# A minibinder against a bacterial head-tail adaptor protein

Target, the head-tail adaptor protein: MTAVIATAVDLLFTDPNIGQDAIWRAGGVGAGVTVRIVFRAPDAVANFGGGRFVAQSRFIDVRLSEVPNLATGDTFEIGSATYAVLGEPLADDDNLIWSAEVRAA

Starting binder: GKLTVSTFDLIVDEDEKDVEDIIKKIAKKLGVKIRRKWEKRNYSLYIAEFPDDNKYAAIIIYKKKNKLYIKIIIIIEDDDDN

This is the structural model for those sequences.
């Protein structure tokens, strides 16, 4: 079961339509390491009709096998954009996938 | 253990509405039981078991460009018997 789940997770992240390459940097410094991520942007549209602005949350998923110690303040560079990890990343119950909320840096 | 992996891809038009109904139909058609799921905004991953002790299905569902993409991955876990 564990090897099966890990294999399926690897296929998810390596799928060219789901995942993409990013450069991960511990603490946002250094040359970084190329890793596979899933960038999860919200589908919600900001509502201006009531005079409110809704901040859009963004998430990056990355495998623990590629980034064992993901932490607040780490960065992901995707193309020309850089995103910083907010708060505590959360690992899934099988310790295979980090999910982290990010902000543009 | 050595894994044998086979992948099957399906594409469905955007008017398919309910991922939960789709996964239920796939599981019934394959004869598998869902054991793990990760349901995220952009993708869903399901791990299912066949009645066979060593045979599994992974089902990945995601939306892109007004289409629903479904990847069915059959995984057979073989012992390294010599």
């Amino acid at each position: 079961m564990t090897a099966v789940i890990a294999t399926a997770v690897d296929l998810l992240f390596t799928d060219p339509n789901i995942g993409q390459d990013a450069i991960w940097r511990a603490g946002g410094v250094g040359a970084g390491v190329t890793v596979r991520i899933v960038f999860r942007a919200p589908d919600a549209v900001a509502n201006f009709g009531g005079g409110r602005f809704v901040a859009q949350s963004r998430f990056i998923d990355v495998r623990l096998s590629e980034v064992p110690n993901l932490a607040t303040g780490d960065t992901f560079e995707i193309g020309s954009a850089t995103y910083a990890v907010l708060g505590e990343p959360l690992a899934d119950d099988d310790n295979l996938i980090w999910s982290a909320e990010v902000r543009a840096a | 253990g050595k894994l044998t992996v086979s992948t099957f891809d399906l594409i469905v038009d955007e008017d398919e509405k309910d991922v939960e109904d789709i996964i239920k139909k796939i599981a019934k058609k394959l004869g598998v039981k869902i054991r793990r799921k990760w349901e995220k905004r952009n993708y869903s991953l399901y791990i299912a078991e066949f009645p066979d002790d060593n045979k599994y299905a992974a089902i990945i569902i995601y939306k892109k460009k007004n289409k629903l993409y479904i990847k069915i991955i059959i995984i057979i876990e073989d012992d390294d018997d010599n």

All structures were modeled, so every effect on binding is a prediction rather than a measurement.

## The binder's strands and helix

The first mutation, L3→I, changed a strand 1 leucine that rested against target A3. The mutant was predicted to underperform the reference, the best design so far and here the starting binder. Isoleucine only grazed target A3 and T7, perhaps because branching near the backbone restricted its reach.

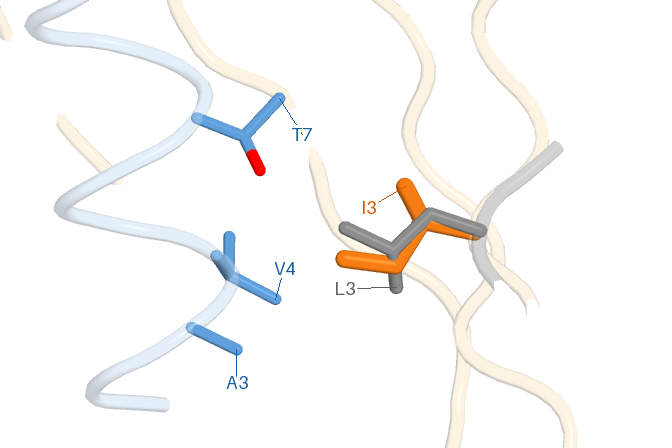
L3→I beside target A3, V4 and T7, with the old side chain gray, the new one orange and target residues blue. These views use one predicted model apiece and draw its polar contacts as dashes; the text counts only contacts that most of the models share.

Y62→L replaced a strand 4 tyrosine that lay against target N17 and I18 and hydrogen-bonded to N17. Modeling suggested a large loss of affinity. Leucine still touched both residues but could not form the bond, so the hydroxyl, and possibly the ring, seemed important.

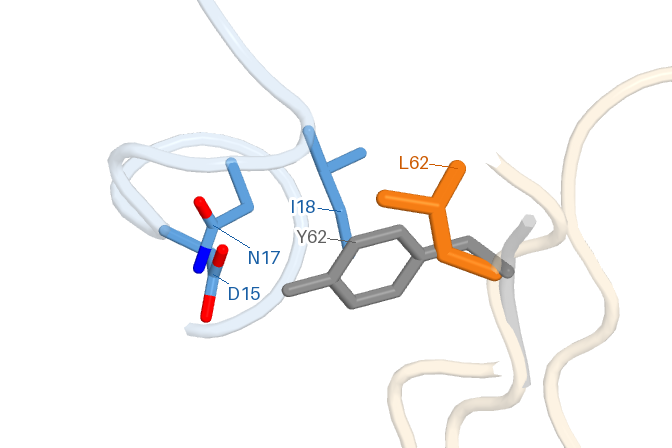
Y62→L with target D15, N17 and I18.

L45→A shortened a strand 3 leucine in light contact with target A8, V9 and L12. The computed call was strongly unfavorable. The mutant could not be placed reliably on the target. Leucine may have filled more hydrophobic space than its light contacts implied.

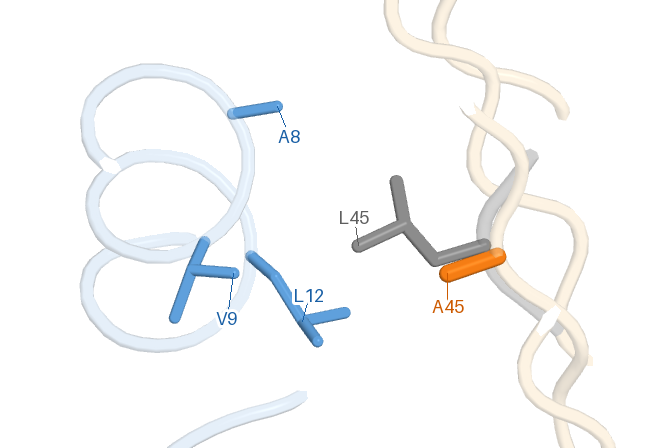
L45→A laid onto the earlier design's pose, with target A8, V9 and L12.

I23→V trimmed a residue in the binder's helix that had no lasting target contact. The complex was predicted to bind about as tightly as the reference. Valine also stayed off the interface, which probably explained the tolerance, although binder W38 gained packing against target D92.

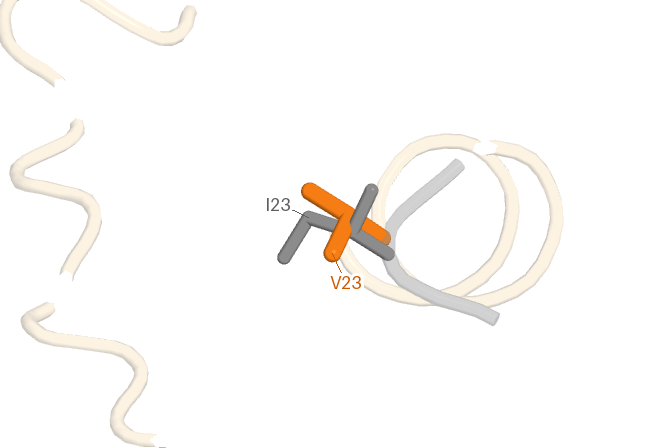
I23→V, with no target residue close enough to draw.

L45→W put a large ring in place of the leucine that brushed target A8, V9 and L12. Predicted affinity stood below that of the reference. Tryptophan pressed against those residues and target I5, but binder W38 lost its hydrogen bond to target D92. The bulk may have displaced neighboring contacts.

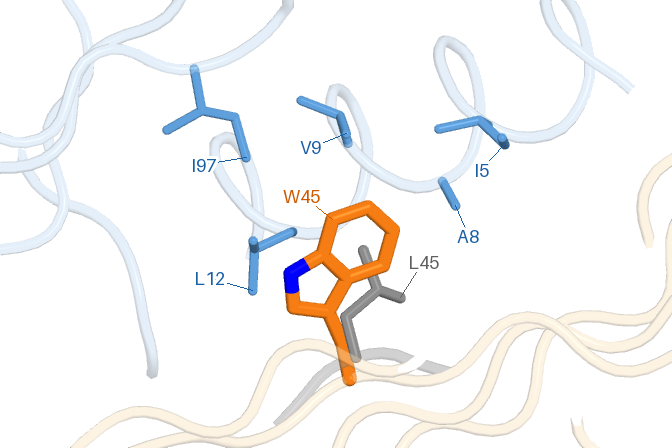
L45→W with target I5, A8, V9, L12 and I97.

Y69→V removed a strand 5 ring with no consistent target contact. The mutant was expected to roughly match the reference. Valine likewise found no partner, probably making the position permissive. Elsewhere, binder R35 reached target M1 and binder N42 bonded to the target's F39 backbone, while binder L3 lost target A3.

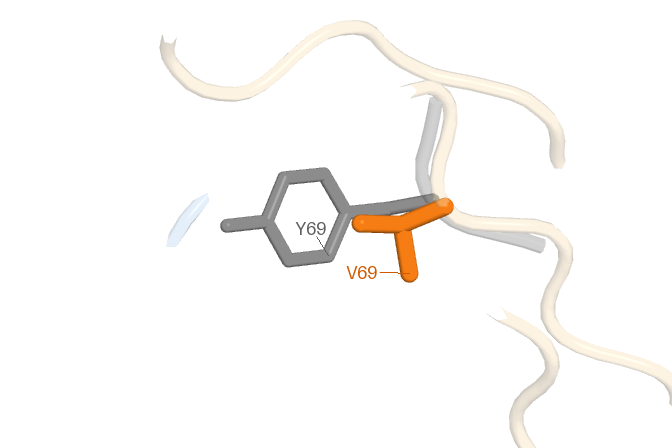
Y69→V, with no target residue within drawing range.

## Strands 1 and 2 and the loop

R36→V replaced the strand 2 arginine that formed a salt bridge with target D94. In the model, the binder lost affinity. Valine only skimmed target I5, and added packing by binder W38 against target V9, D92 and D94 apparently did not make up for the missing charge pair.

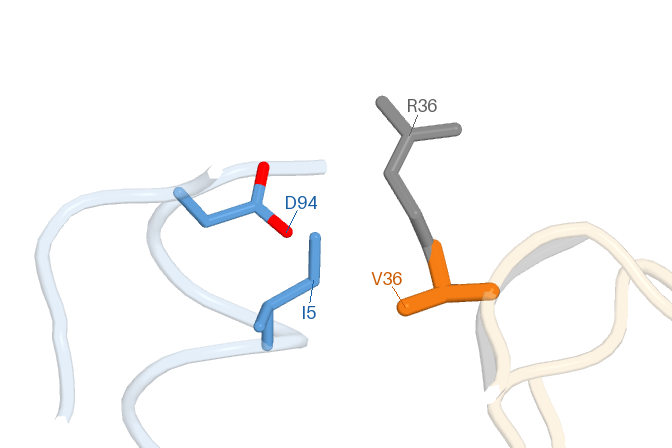
R36→V with target I5 and D94.

L3→M exchanged the leucine against target A3 for an unbranched side chain. The predicted effect was neutral, and leucine stayed. Methionine contacted target A3 and V4, its flexibility perhaps preserving a fit that isoleucine could not.

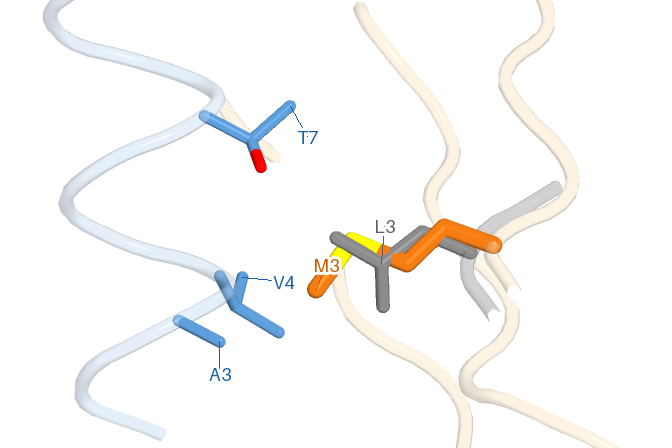
L3→M with target A3, V4 and T7.

R41→S shortened a loop arginine that lay against target P42 and D43. The modeled complex bound more tightly, and this mutant became the reference. Serine lightly touched target R40 and A41. Removing a bulky positive side chain near target R40 may have eased crowding or repulsion.

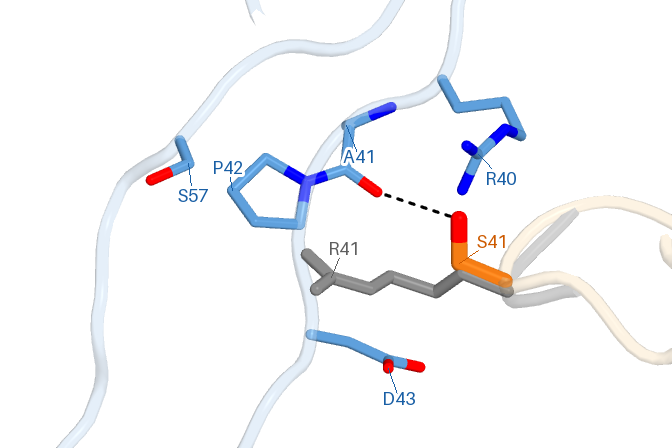
R41→S with target R40, A41, P42, D43 and S57.

## The sheet facing the target's helix

A58→I enlarged a strand 4 alanine that just reached target A8. Computed affinity fell below that of the reference. Isoleucine packed against target V4 and A8, and its neighbors gained contacts, but binder L3 lost target T7 and binder K40 lost a hydrogen bond to target S99. The added volume may have shifted the sheet.

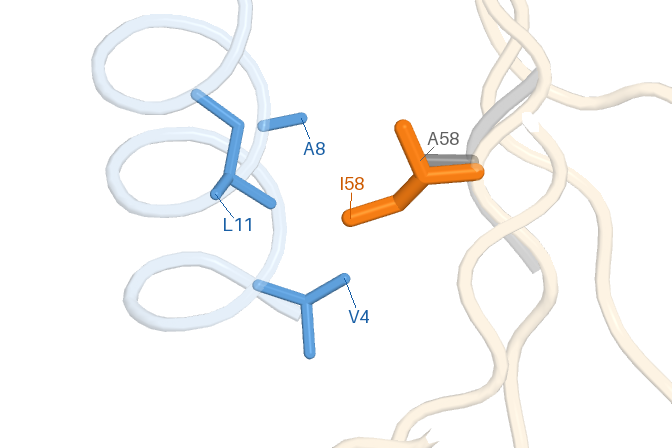
A58→I with target V4, A8 and L11.

I47→V took a methyl group from a strand 3 residue resting on target I5. The mutant was predicted to outbind the reference and replaced it. Valine kept that contact, while binder L45 settled against target A8, suggesting that the smaller side chain let the helix sit closer.

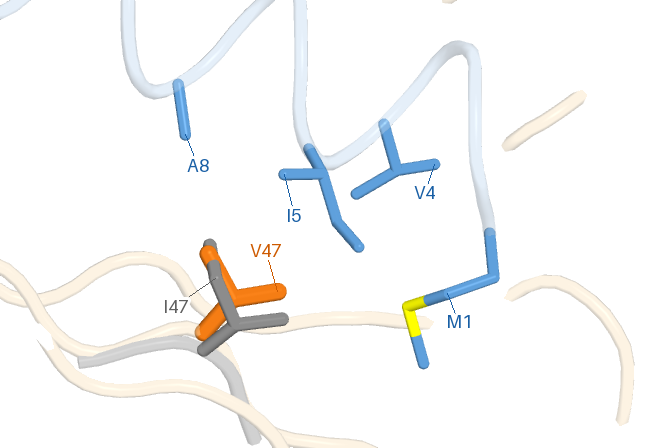
I47→V with target M1, V4, I5 and A8.

L45→I moved the branch point of the leucine now packed against target A8, V9 and L12. Modeling indicated a loss of affinity. Isoleucine met these residues only loosely, binder W38 lost its bond to target D92, and binder Y43 left target I18. With alanine and tryptophan also disfavored, the site appeared to need leucine's shape as well as its size.

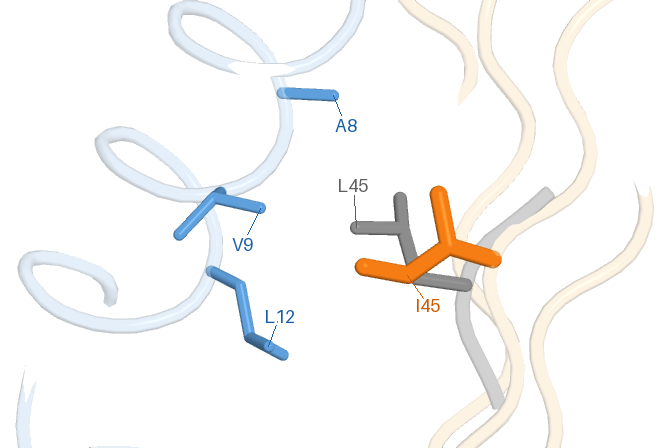
L45→I with target A8, V9 and L12.

I75→V shortened the strand 5 isoleucine lying on target V4. The predicted effect on binding was strongly unfavorable. Valine still touched V4, but binder L3 lost target T7 and binder R36 lost target I5. These modest changes did not fully explain so large a drop.

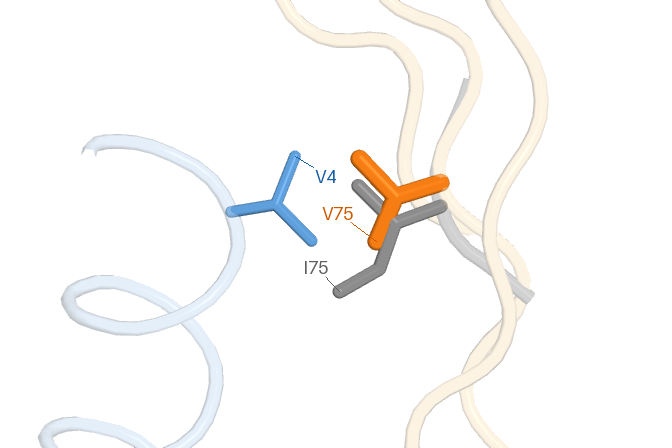
I75→V with target V4.

## Side chains across the sheet

E77→D shortened a strand 5 glutamate that grazed target M1, A3 and V4. The complex was expected to bind about as tightly as the reference, which was kept. Aspartate made no lasting contact, so the glutamate's light touches had probably contributed little.

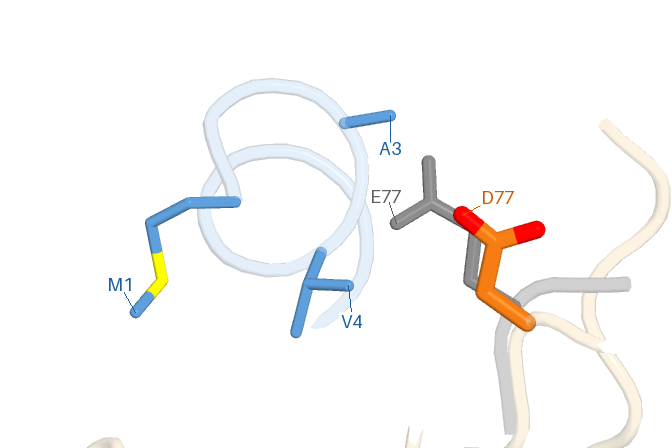
E77→D with target M1, A3 and V4.

K64→H replaced a strand 4 lysine hydrogen-bonded to target N17. Predicted affinity stood roughly level with that of the reference, and lysine stayed. Histidine had no stable target contact. A bond from a flexible lysine may have been worth little in competition with water.

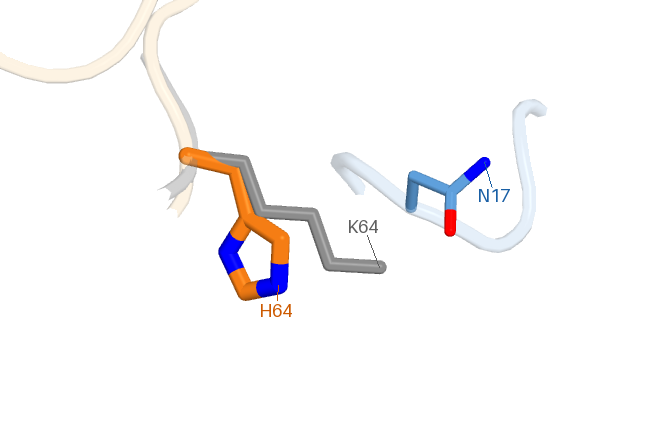
K64→H with target N17.

R36→A removed the arginine that lay along target I5 and paired with target D94. The mutant was predicted to underperform the reference. Alanine scarcely reached I5 and, like valine, gave up the salt bridge, the likely cost in both mutants.

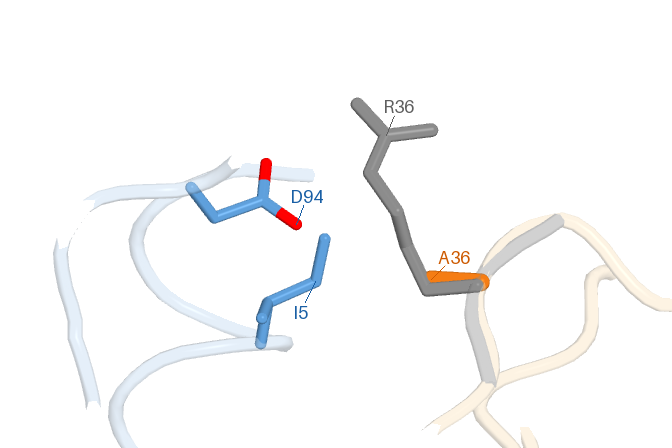
R36→A with target I5 and D94.

K40→F replaced a strand 2 lysine that sat against target R40 despite their like charges. Modeling suggested that the binder lost affinity. Phenylalanine kept the packing without the repulsion, so these contacts did not explain the result. A rigid, nonpolar ring may have suited the polar surroundings poorly.

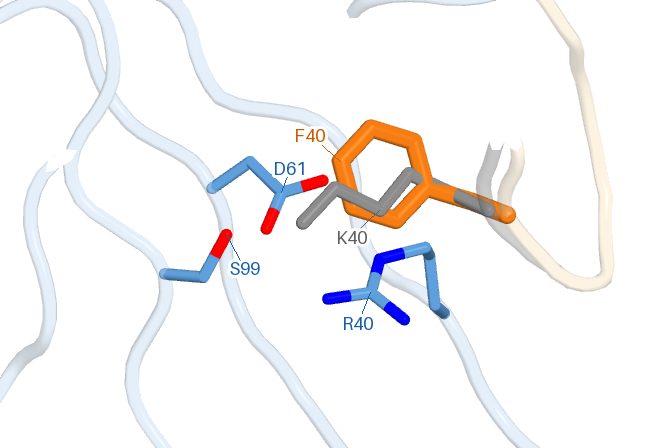
K40→F with target R40, D61 and S99.

E49→F changed a strand 3 glutamate in contact with target M1. The computed call was unfavorable. Phenylalanine also touched M1, but binder R35 and Y56 both lost it, as though the ring had taken the methionine away from them.

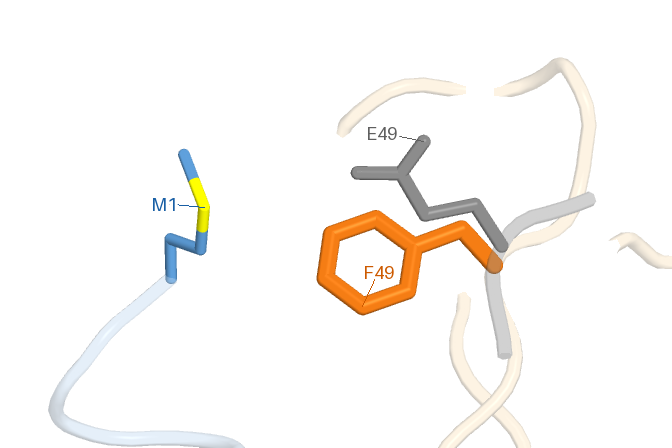
E49→F with target M1.

V5→L lengthened a strand 1 valine that brushed target L11. The complex was predicted to bind more tightly than the reference, and the mutation was kept. Leucine still only brushed L11, while binder A58 gained packing against target A8. The local contact did not explain the gain, though the sheet may have settled differently.

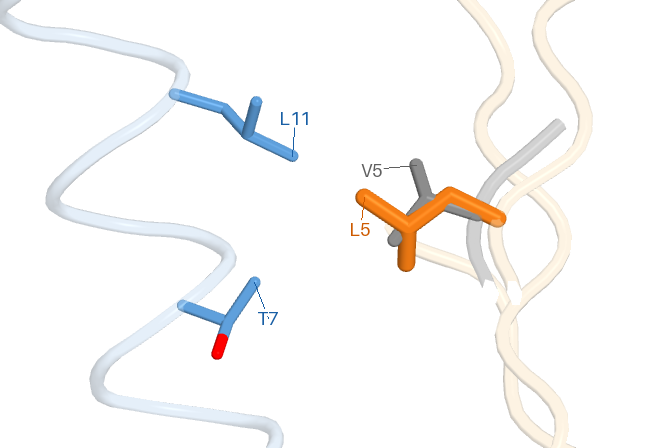
V5→L with target T7 and L11.

## The whole interface

The best design combined V5→L, R41→S and I47→V. It had a confidently modeled interface and was predicted to bind far better than the starting binder.

Final binder: GKLTLSTFDLIVDEDEKDVEDIIKKIAKKLGVKIRRKWEKSNYSLYVAEFPDDNKYAAIIIYKKKNKLYIKIIIIIEDDDDN

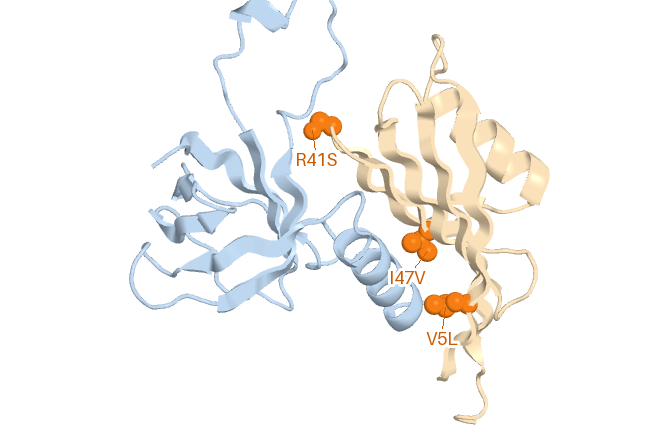
The final complex, with the target pale blue, the binder pale orange and side chains that differ from the start as orange spheres.

The predictions favored a closely fitted hydrophobic sheet against the target's N-terminal helix. On the binder, that meant leucine at 45 against target A8, V9 and L12, isoleucine at 75 against target V4, and the smaller valine at 47 and alanine at 58. Leucine was preferred at 5, and either leucine or methionine served at 3.

Around that patch, the models favored tyrosine at binder position 62 to hydrogen-bond with target N17, arginine at 36 to pair with target D94, and a small, uncharged serine at 41. Binder W38 and Y43 combined packing with hydrogen bonds to target D92 and D61, respectively, although neither was mutated.

The predictions argued most strongly against shrinking binder L45 or I75 and against losing the tyrosine at 62. They also disfavored branching near the backbone at binder positions 3, 45 and 58, and aromatic rings at 40, 45 and 49, where keeping or adding local contacts did not prevent a loss of predicted affinity.